The target is a type II restriction endonuclease from Enterobacterales.

Target sequence: MKAQNLKTACIKTLSKSELYDQREFNGVTALKNILGDENRVIETTFILRGSNVSCNASVTWYDARESHETRSEFRLYYESNPITELAVPGDNIVIGFDKKNIFTCILFKTNDEEHQGLIEQWTQIY

Starting antibody Fv, heavy chain (HC) and light chain (LC), each numbered sequentially: VH: QVQLVQSGAEVKKPGASVKVSCKASGYTFTDYAIHWVRQAPGQGLEWVGWIRVRINLTFYAQKFRGRVTMTRDTSISTAYMELSRLRSDDTAVYYCARAQDTATAFIIHYWGRGTLVTVSS VL: QAVLTQPPSVSGAPGQRVTISCTGSSSNIGAGNFVHWYQQLPGTAPKLLIYGNNQRPSGVPDRFSGSKSGTSASLAITGLQAEDEADYYCQSLDQSLNGAVFGGGTQLTVL

Modelled complex:
């Protein structure tokens, strides 16, 4: 599945912290535009581009500061799975809903021809 | 091998609370969610809620919100479900259960033996 | 009231085929979520029978099969045997409830 086949998607270059320290993505505006502002558990398709390897895994979109009266901080916690275990810092990930409304995460390795280089901030794509 | 060992049967009066424990072994406790499912005598399975152990996040079925609390103690690999303001229709076997693997949280494969909670005056 | 609808009972003779339906809604099965099936023998905890719509765990005979279409799912049991007499539950994720939802259960009687 190519990134352009998602309805609303965003892309980022993965960091060490996102992969190894916390195993989650911070809920910035781009992710909130896709996922909203309520806690959700979503069955998700993970795809390794360039090898046709895929798996299904759950992700949890949640407010990490839910108990705070005025502050919120949404994060996307992902379950450990065969695709994310292949990810390293520098890889690109594209996140969004496909045309059948299946939440989809696509991993692009740094040597993949569709890797778009260093993208330091979540960036909406289309 | 994965095991979920639950606390023993409880008899309670209406208005009381009950806390059921579920001690996990044979796997890394923080990597998996724990589901709680109940079954009243002669009735079907009813999902009560789950706790995502690593991040201490809970989701409860609407029917139980305000009366149920799910917690865990990672130092002893134990999950808990507490149900308050008990009514006679809370009489059921309460199961804790774990997903098949880390990736497939809603494929519920490993079940405790259940804890019978009886609510009677 | 169960969120997923199953017939309360089905029956069949040994050797025959039976099916058990499971009807959901746009917030669960119709959202593209997987359907799982559980077998429960009297006095025991449920046992995972089918997962991911149509996959069998190790040890489950291939006469058990599952399918999903639209907002509905079906469990099929071919070559019906006396030991199949049990209660059967479907289950899926419901996105509006952020949790598992079960069918009301189907009691299978082998005549």
């Amino acid at each position: 599945m190519k990134a352009q086949n998602l309805k609303t998607a965003c892309i980022k270059t993965l960091s060490k912290s996102e992969l190894y320290d916390q195993r989650e993505f911070n809920g910035v505006t781009a992710l909130k535009n896709i996922l909203g502002d309520e806690n959700r558990v979503i069955e998700t398709t993970f795809i390794l581009r360039g090898s046709n390897v895929s798996c299904n895994a759950s992700v949890t979109w949640y407010d990490a500061r839910e108990s705070h009266e005025t502050r919120s901080e949404f994060r996307l916690y992902y379950e450990s799975n065969p695709i994310t275990e292949l990810a390293v810092p520098g890889d690109n990930i594209v996140i969004g809903f496909d045309k059948k409304n299946i939440f989809t995460c696509i991993l692009f390795k740094t040597n993949d021809e569709e890797h778009q280089g260093l993208i330091e901030q979540w960036t909406q794509i289309y | 091998q994965v095991q979920l060992v639950q606390s023993g049967a409880e008899v309670k009066k209406p208005g009381a609370s009950v806390k059921v424990s579920c001690k996990a072994s044979g796997y890394t406790f923080t990597d998996y969610a724990i589901h709680w499912v109940r079954q009243a005598p002669g009735q079907g399975l009813e999902w009560v809620g789950w706790i995502r152990v690593r991040i201490n996040l809970t989701f409860y079925a609407q029917k139980f919100r305000g009366r149920v609390t799910m917690t865990r103690d990672t130092s002893i690999s134990t999950a808990y479900m507490e149900l308050s303001r008990l009514r006679s229709d809370d009489t059921a076997v309460y199961y804790c259960a774990r997903a098949q693997d880390t990736a497939t949280a809603f494929i519920i494969h490993y079940w405790g033996r259940g804890t019978l909670v009886t609510v009677s005056s | 009231q169960a969120v997923l609808t199953q017939p309360p009972s089905v029956s069949g003779a040994p050797g025959q085929r039976v099916t058990i339906s499971c009807t959901g809604s746009s917030s669960n099965i119709g959202a593209g979520n997987f359907v799982h099936w559980y077998q429960q023998l009297p006095g025991t905890a449920p046992k995972l029978l089918i997962y991911g719509n149509n996959q069998r765990p190790s040890g489950v005979p291939d006469r058990f099969s599952g399918s999903k279409s639209g907002t509905s799912a079906s469990l099929a049991i071919t070559g019906l045997q006396a030991e199949d007499e049990a209660d059967y539950y479907c289950q899926s994720l419901d996105q509006s409830l952020n949790g598992a939802v079960f069918g009301g259960g189907t009691q299978l009687t082998v005549l």

All the structures and binding effects we discuss come from a computer model, and none has been measured.

## Trial 1: HC position 103

We begin in CDR-H3 with HC p.Ala103Leu, which comes out ahead in the prediction. The alanine rests against target Ala57 and Asn81, and its backbone hydrogen-bonds to that of target Ser58. Leucine keeps all this and also reaches target Glu79, so it probably fills the site more fully.

Nearby, HC Arg54 gains a salt bridge to target Glu79 and HC Leu57 meets target Thr60, while HC Phe59 leaves target Val41 and HC Thr102 loses its hydrogen bond to target Ser80. We carry the leucine forward.

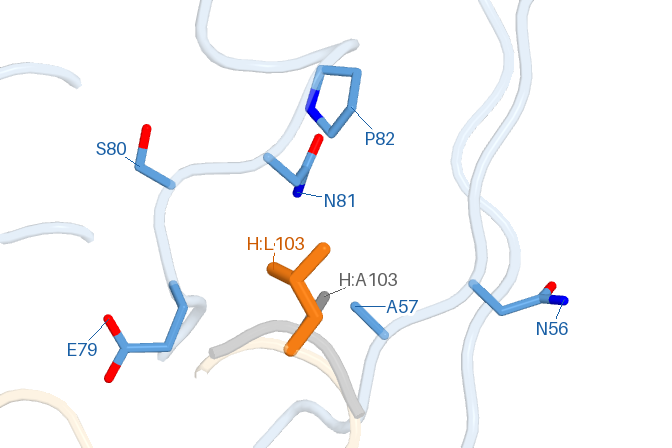
HC p.Ala103Leu near target Ala57, Glu79 and Asn81, with the old side chain in gray, the new one in orange and target residues in blue. These views use one predicted model apiece and draw its polar contacts as dashes; the discussion ignores those that don't recur across predictions.

## Trial 2: LC position 93

Over in CDR-L3, LC p.Leu93Tyr is predicted to bind far worse than the best design so far. The leucine lies against target Glu43. With tyrosine, the model cannot place the antibody reliably, so we have no new contacts to read. The ring may simply be too bulky, and we keep leucine.

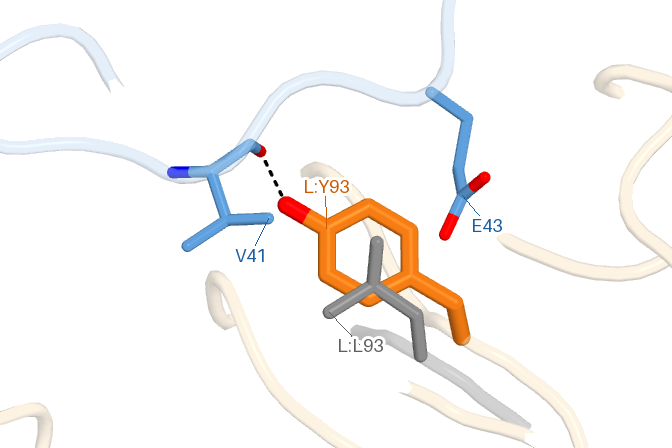
LC p.Leu93Tyr beside target Val41 and Glu43.

## Trial 3: HC position 103

With HC p.Leu103Gly, predicted binding is weaker. Glycine preserves the backbone bond to target Ser58 but gives up the packing against target Ala57, Glu79 and Asn81. Some neighboring contacts from the starting design return, while HC Arg54 loses its hydrogen bond and salt bridge. The side chain at 103 seems to add something the backbone cannot, so leucine stays.

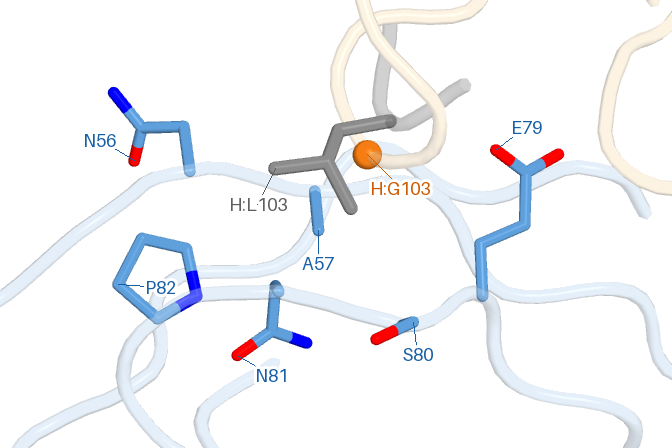
HC p.Leu103Gly with target Ala57, Glu79 and Asn81.

## Trial 4: HC position 106

Further along CDR-H3, HC p.Phe106Glu is computed to be strongly unfavorable. Phenylalanine makes a hydrophobic contact with target Val41, and the glutamate variant yields no dependable complex. A charge beside valine would give up water without finding a partner, which is a plausible cost. We retain phenylalanine.

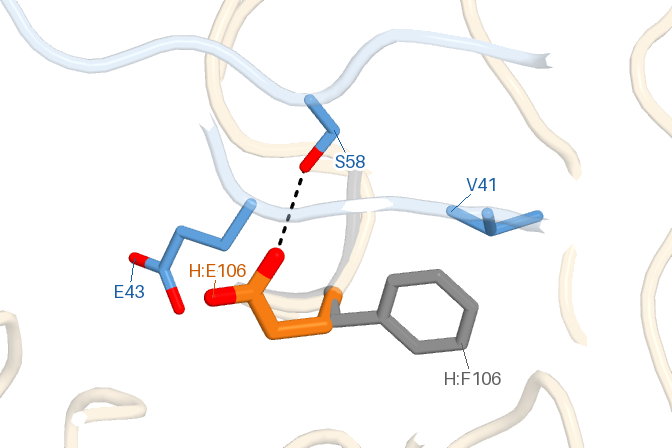
HC p.Phe106Glu near target Val41, Glu43 and Ser58.

## Trial 5: HC position 54

Now to CDR-H2, where HC p.Arg54Lys comes out behind in the prediction. Although close to the positive target Arg23, the arginine leans on target Tyr77, hydrogen-bonds to it and pairs with target Glu79. With lysine, the binding arrangement is uncertain. Charge alone appears insufficient, perhaps because arginine's broad, flat tip can serve several partners at once. Arginine remains.

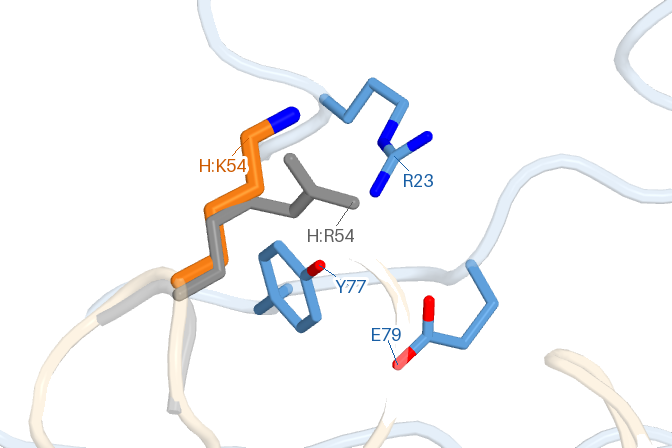
HC p.Arg54Lys among target Arg23, Tyr77 and Glu79.

## Trial 6: HC position 106

Next is HC p.Phe106Tyr, and predicted binding is much weaker. We have added only a hydroxyl to the ring that touches target Val41, yet the model no longer settles on a complex. Taken with the glutamate result, this suggests that the site tolerates polar groups poorly, though space may also be tight. Phenylalanine keeps its place.

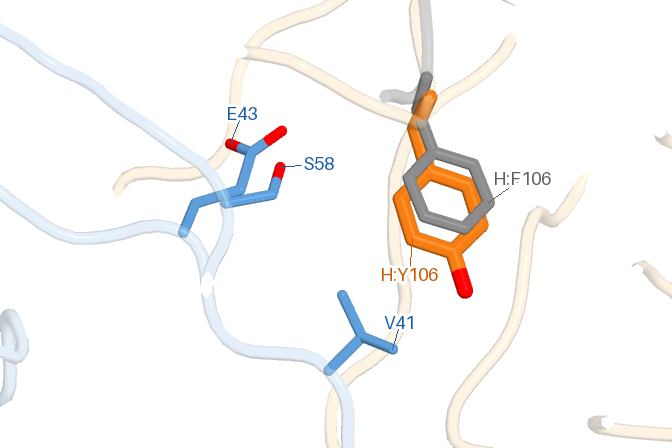
HC p.Phe106Tyr alongside target Val41, Glu43 and Ser58.

## Trial 7: HC position 55

The CDR-H2 substitution HC p.Ile55Phe is predicted to be very harmful. Isoleucine nestles against target Tyr62 and Tyr77. You might expect another ring to suit those neighbors, but no trustworthy structure emerges. Shape may matter here as much as hydrophobicity, and we stay with the smaller, branched isoleucine.

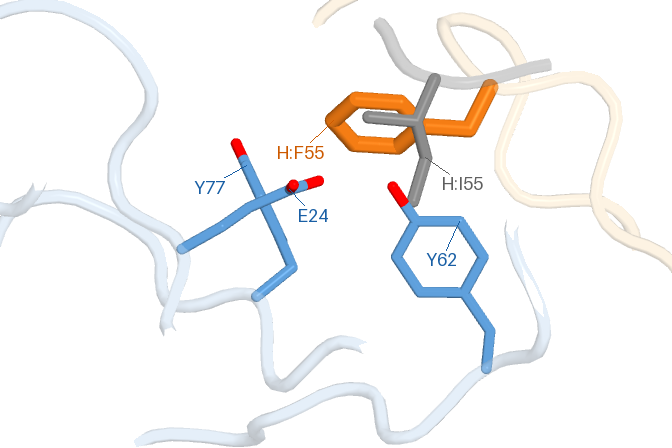
HC p.Ile55Phe near target Glu24, Tyr62 and Tyr77.

## Trial 8: HC position 57

In the same loop, HC p.Leu57Asn falls far behind in the prediction. Leucine covers target Thr60 and Tyr62, whereas the asparagine variant cannot be positioned with confidence. The two side chains are similar in size, so the likely problem is a polar amide where a hydrophobic surface used to be. We keep leucine.

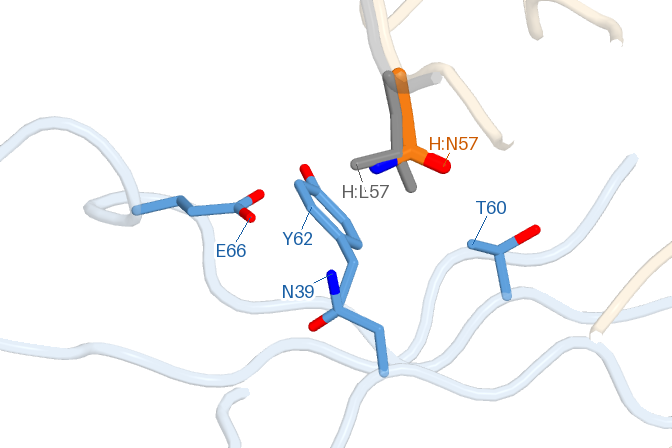
HC p.Leu57Asn with target Asn39, Thr60 and Tyr62.

## Trial 9: HC position 52

Still in CDR-H2, HC p.Arg52Phe is predicted to bind much worse. Arginine lies against target Tyr77 and forms a salt bridge with target Glu79. The variant's structure is too uncertain to interpret, but a rigid, neutral ring probably cannot replace arginine's reach and polar bonding. The best design so far is unchanged.

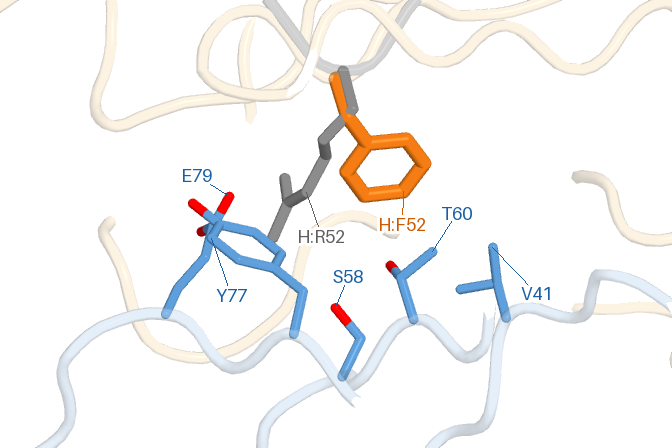
HC p.Arg52Phe near target Thr60, Tyr77 and Glu79.

## Trial 10: HC position 105

Back in CDR-H3, HC p.Ala105Leu is computed to be unfavorable. Both residues hydrogen-bond through their backbone to target Ser58, and leucine also presses against that serine. Elsewhere, HC Phe59 regains target Val41, but packing is lost between HC Arg54 and target Tyr77, and between HC Leu57 and target Thr60. The added bulk may shift how CDR-H2 sits, so a local gain need not help the whole interface. Alanine stays.

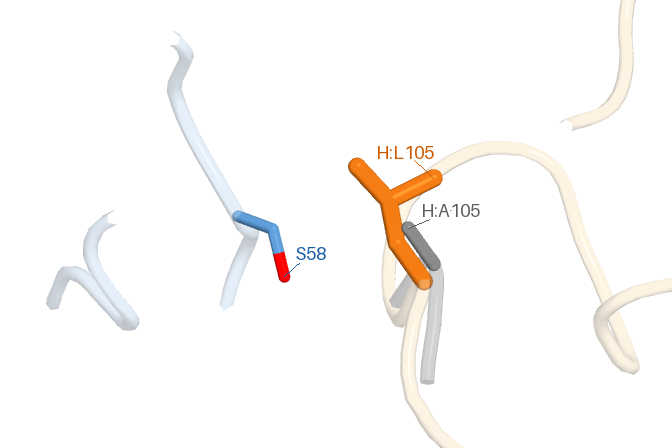
HC p.Ala105Leu next to target Ser58.

## Trial 11: LC position 98

With LC p.Asn98Tyr in CDR-L3, predicted binding is far weaker. Asparagine hydrogen-bonds to the backbone of target Asn39 and Val41 and touches target Arg40. Tyrosine leaves us without a credible model of the complex. Bonds to a backbone demand precise geometry, which a short amide presumably supplies and a long aromatic group does not. We hold on to asparagine.

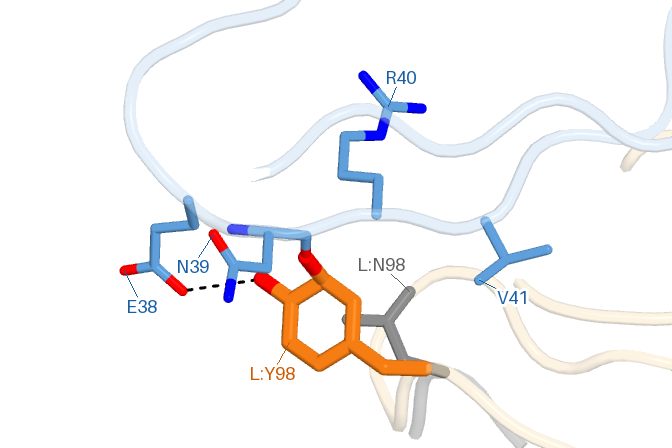
LC p.Asn98Tyr beside target Asn39, Arg40 and Val41.

## Trial 12: HC position 54

Reversing a charge with HC p.Arg54Asp is predicted to be highly harmful. In principle, aspartate could attract target Arg23, but no reliable arrangement appears. It is probably too short to replace arginine's contacts with target Tyr77, and it may repel target Glu79. As with lysine, we come away keeping arginine.

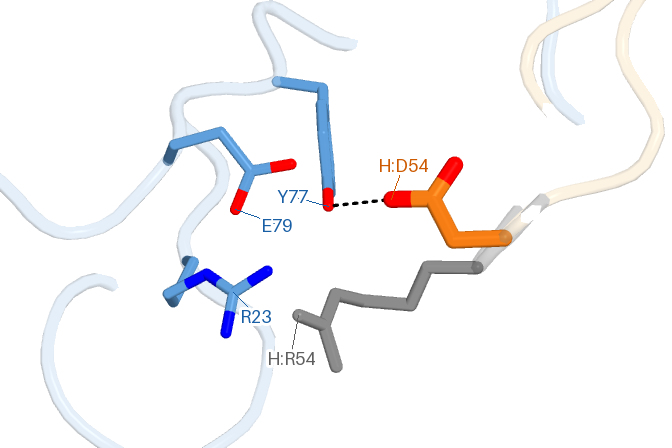
HC p.Arg54Asp among target Arg23, Tyr77 and Glu79.

## Trial 13: HC position 104

In CDR-H3, HC p.Thr104Asn is predicted to bind better. Threonine only grazes target Asn56 and Ser58, and asparagine brushes those two plus target Ala57. An amide may suit this polar stretch of strand, or the shape of its own loop, but such faint contacts do not explain the result. HC Asn104 joins HC Leu103 in the best design so far.

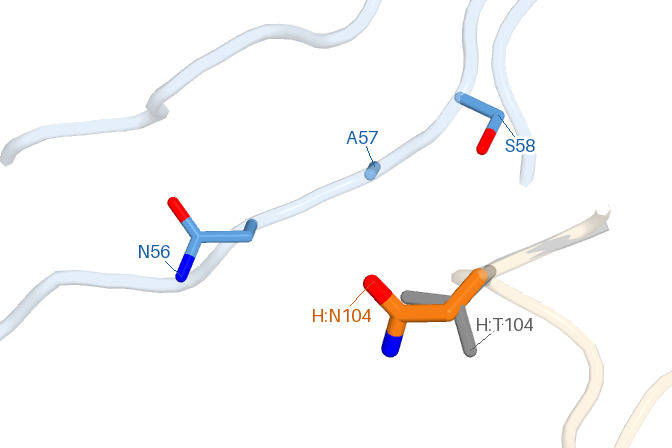
HC p.Thr104Asn along target Asn56, Ala57 and Ser58.

## Trial 14: HC position 33

We turn to CDR-H1, where HC p.Ala33Asp is computed to be favorable. Neither residue makes lasting contact with the target, and the changes lie elsewhere. HC Trp50 and HC Arg52 both settle against target Thr60. Meanwhile, HC Arg52 loses its salt bridge to target Glu79, HC Arg54 its packing against target Tyr77, and LC Asn98 its contact with target Arg40.

Aspartate might act indirectly by repositioning CDR-H2 side chains, though this mix of gains and losses leaves the cause open. We carry it forward.

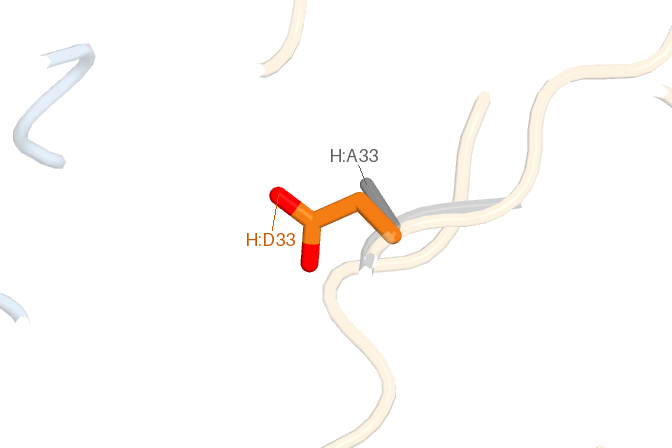
HC p.Ala33Asp, with no target residue close enough to be drawn.

## Trial 15: HC position 103

On this updated background, HC p.Leu103Gly comes out far behind in the prediction. Again the backbone bond to target Ser58 survives, while the contacts with target Ala57, Glu79 and Asn81 vanish. HC Arg52 trades its bond to the target Ser58 backbone for bonds to target Thr60 and Glu79. HC Trp50 leaves target Thr60, and HC Arg54 loses its hydrogen bond to target Tyr77.

Notice, too, that HC Asp33 now lies near target Glu79. Repulsion between them could be why glycine costs more this time. We keep leucine.

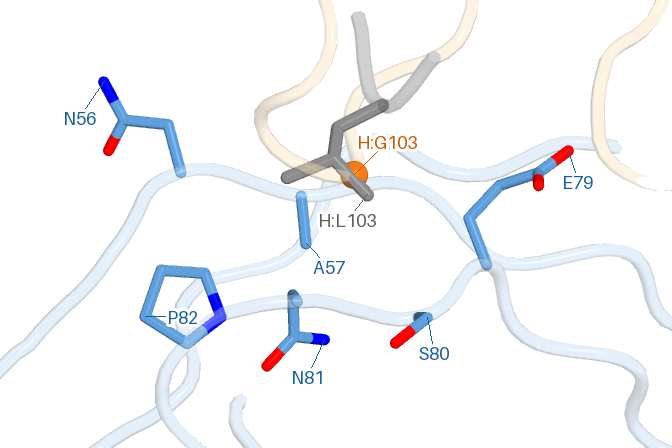
HC p.Leu103Gly near target Ala57, Glu79 and Asn81.

## What the predictions favor

The best design in this series combines HC p.Ala33Asp, HC p.Ala103Leu and HC p.Thr104Asn. It is predicted to bind far better than the start, and its interface is modelled with confidence.

Final sequence: VH: QVQLVQSGAEVKKPGASVKVSCKASGYTFTDYDIHWVRQAPGQGLEWVGWIRVRINLTFYAQKFRGRVTMTRDTSISTAYMELSRLRSDDTAVYYCARAQDTLNAFIIHYWGRGTLVTVSS VL: QAVLTQPPSVSGAPGQRVTISCTGSSSNIGAGNFVHWYQQLPGTAPKLLIYGNNQRPSGVPDRFSGSKSGTSASLAITGLQAEDEADYYCQSLDQSLNGAVFGGGTQLTVL

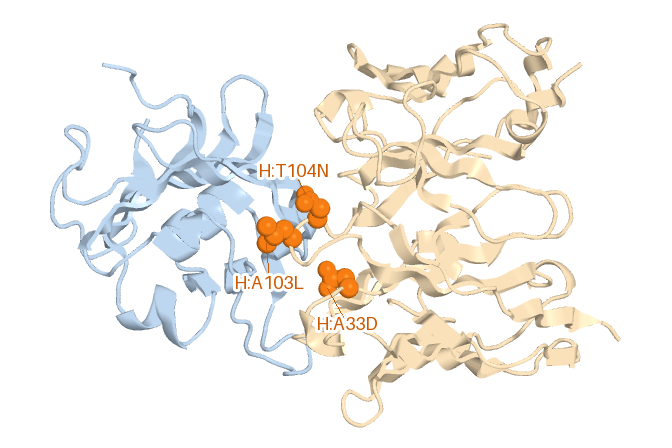
The whole final complex, with the target in pale blue, the binder in pale orange and the side chains that differ from the start as orange spheres.

So what does this target want from a binder? The predictions favor hydrophobic side chains of well-matched size: HC Leu103 against target Ala57, Glu79 and Asn81; HC Ile55 and Leu57 around target Tyr62; and HC Phe106 and LC Leu93 at the strand bearing target Val41 and Glu43. HC Trp50, HC Phe59 and LC Phe34 add aromatic contacts, although no trial tests them.

For polar contacts, they favor arginine at HC 52 and 54, near target Tyr77, and asparagine at LC 98 to bond with the target backbone. The CDR-H3 backbone holds target Ser58, with a small alanine preferred at HC 105. Asparagine at HC 104 and aspartate at HC 33 are also favored, for less certain reasons.

The predictions argue against extra bulk at HC 55, HC 105, LC 93 and LC 98, polar groups at HC 57 and 106, replacing either arginine, and stripping away the side chain at HC 103.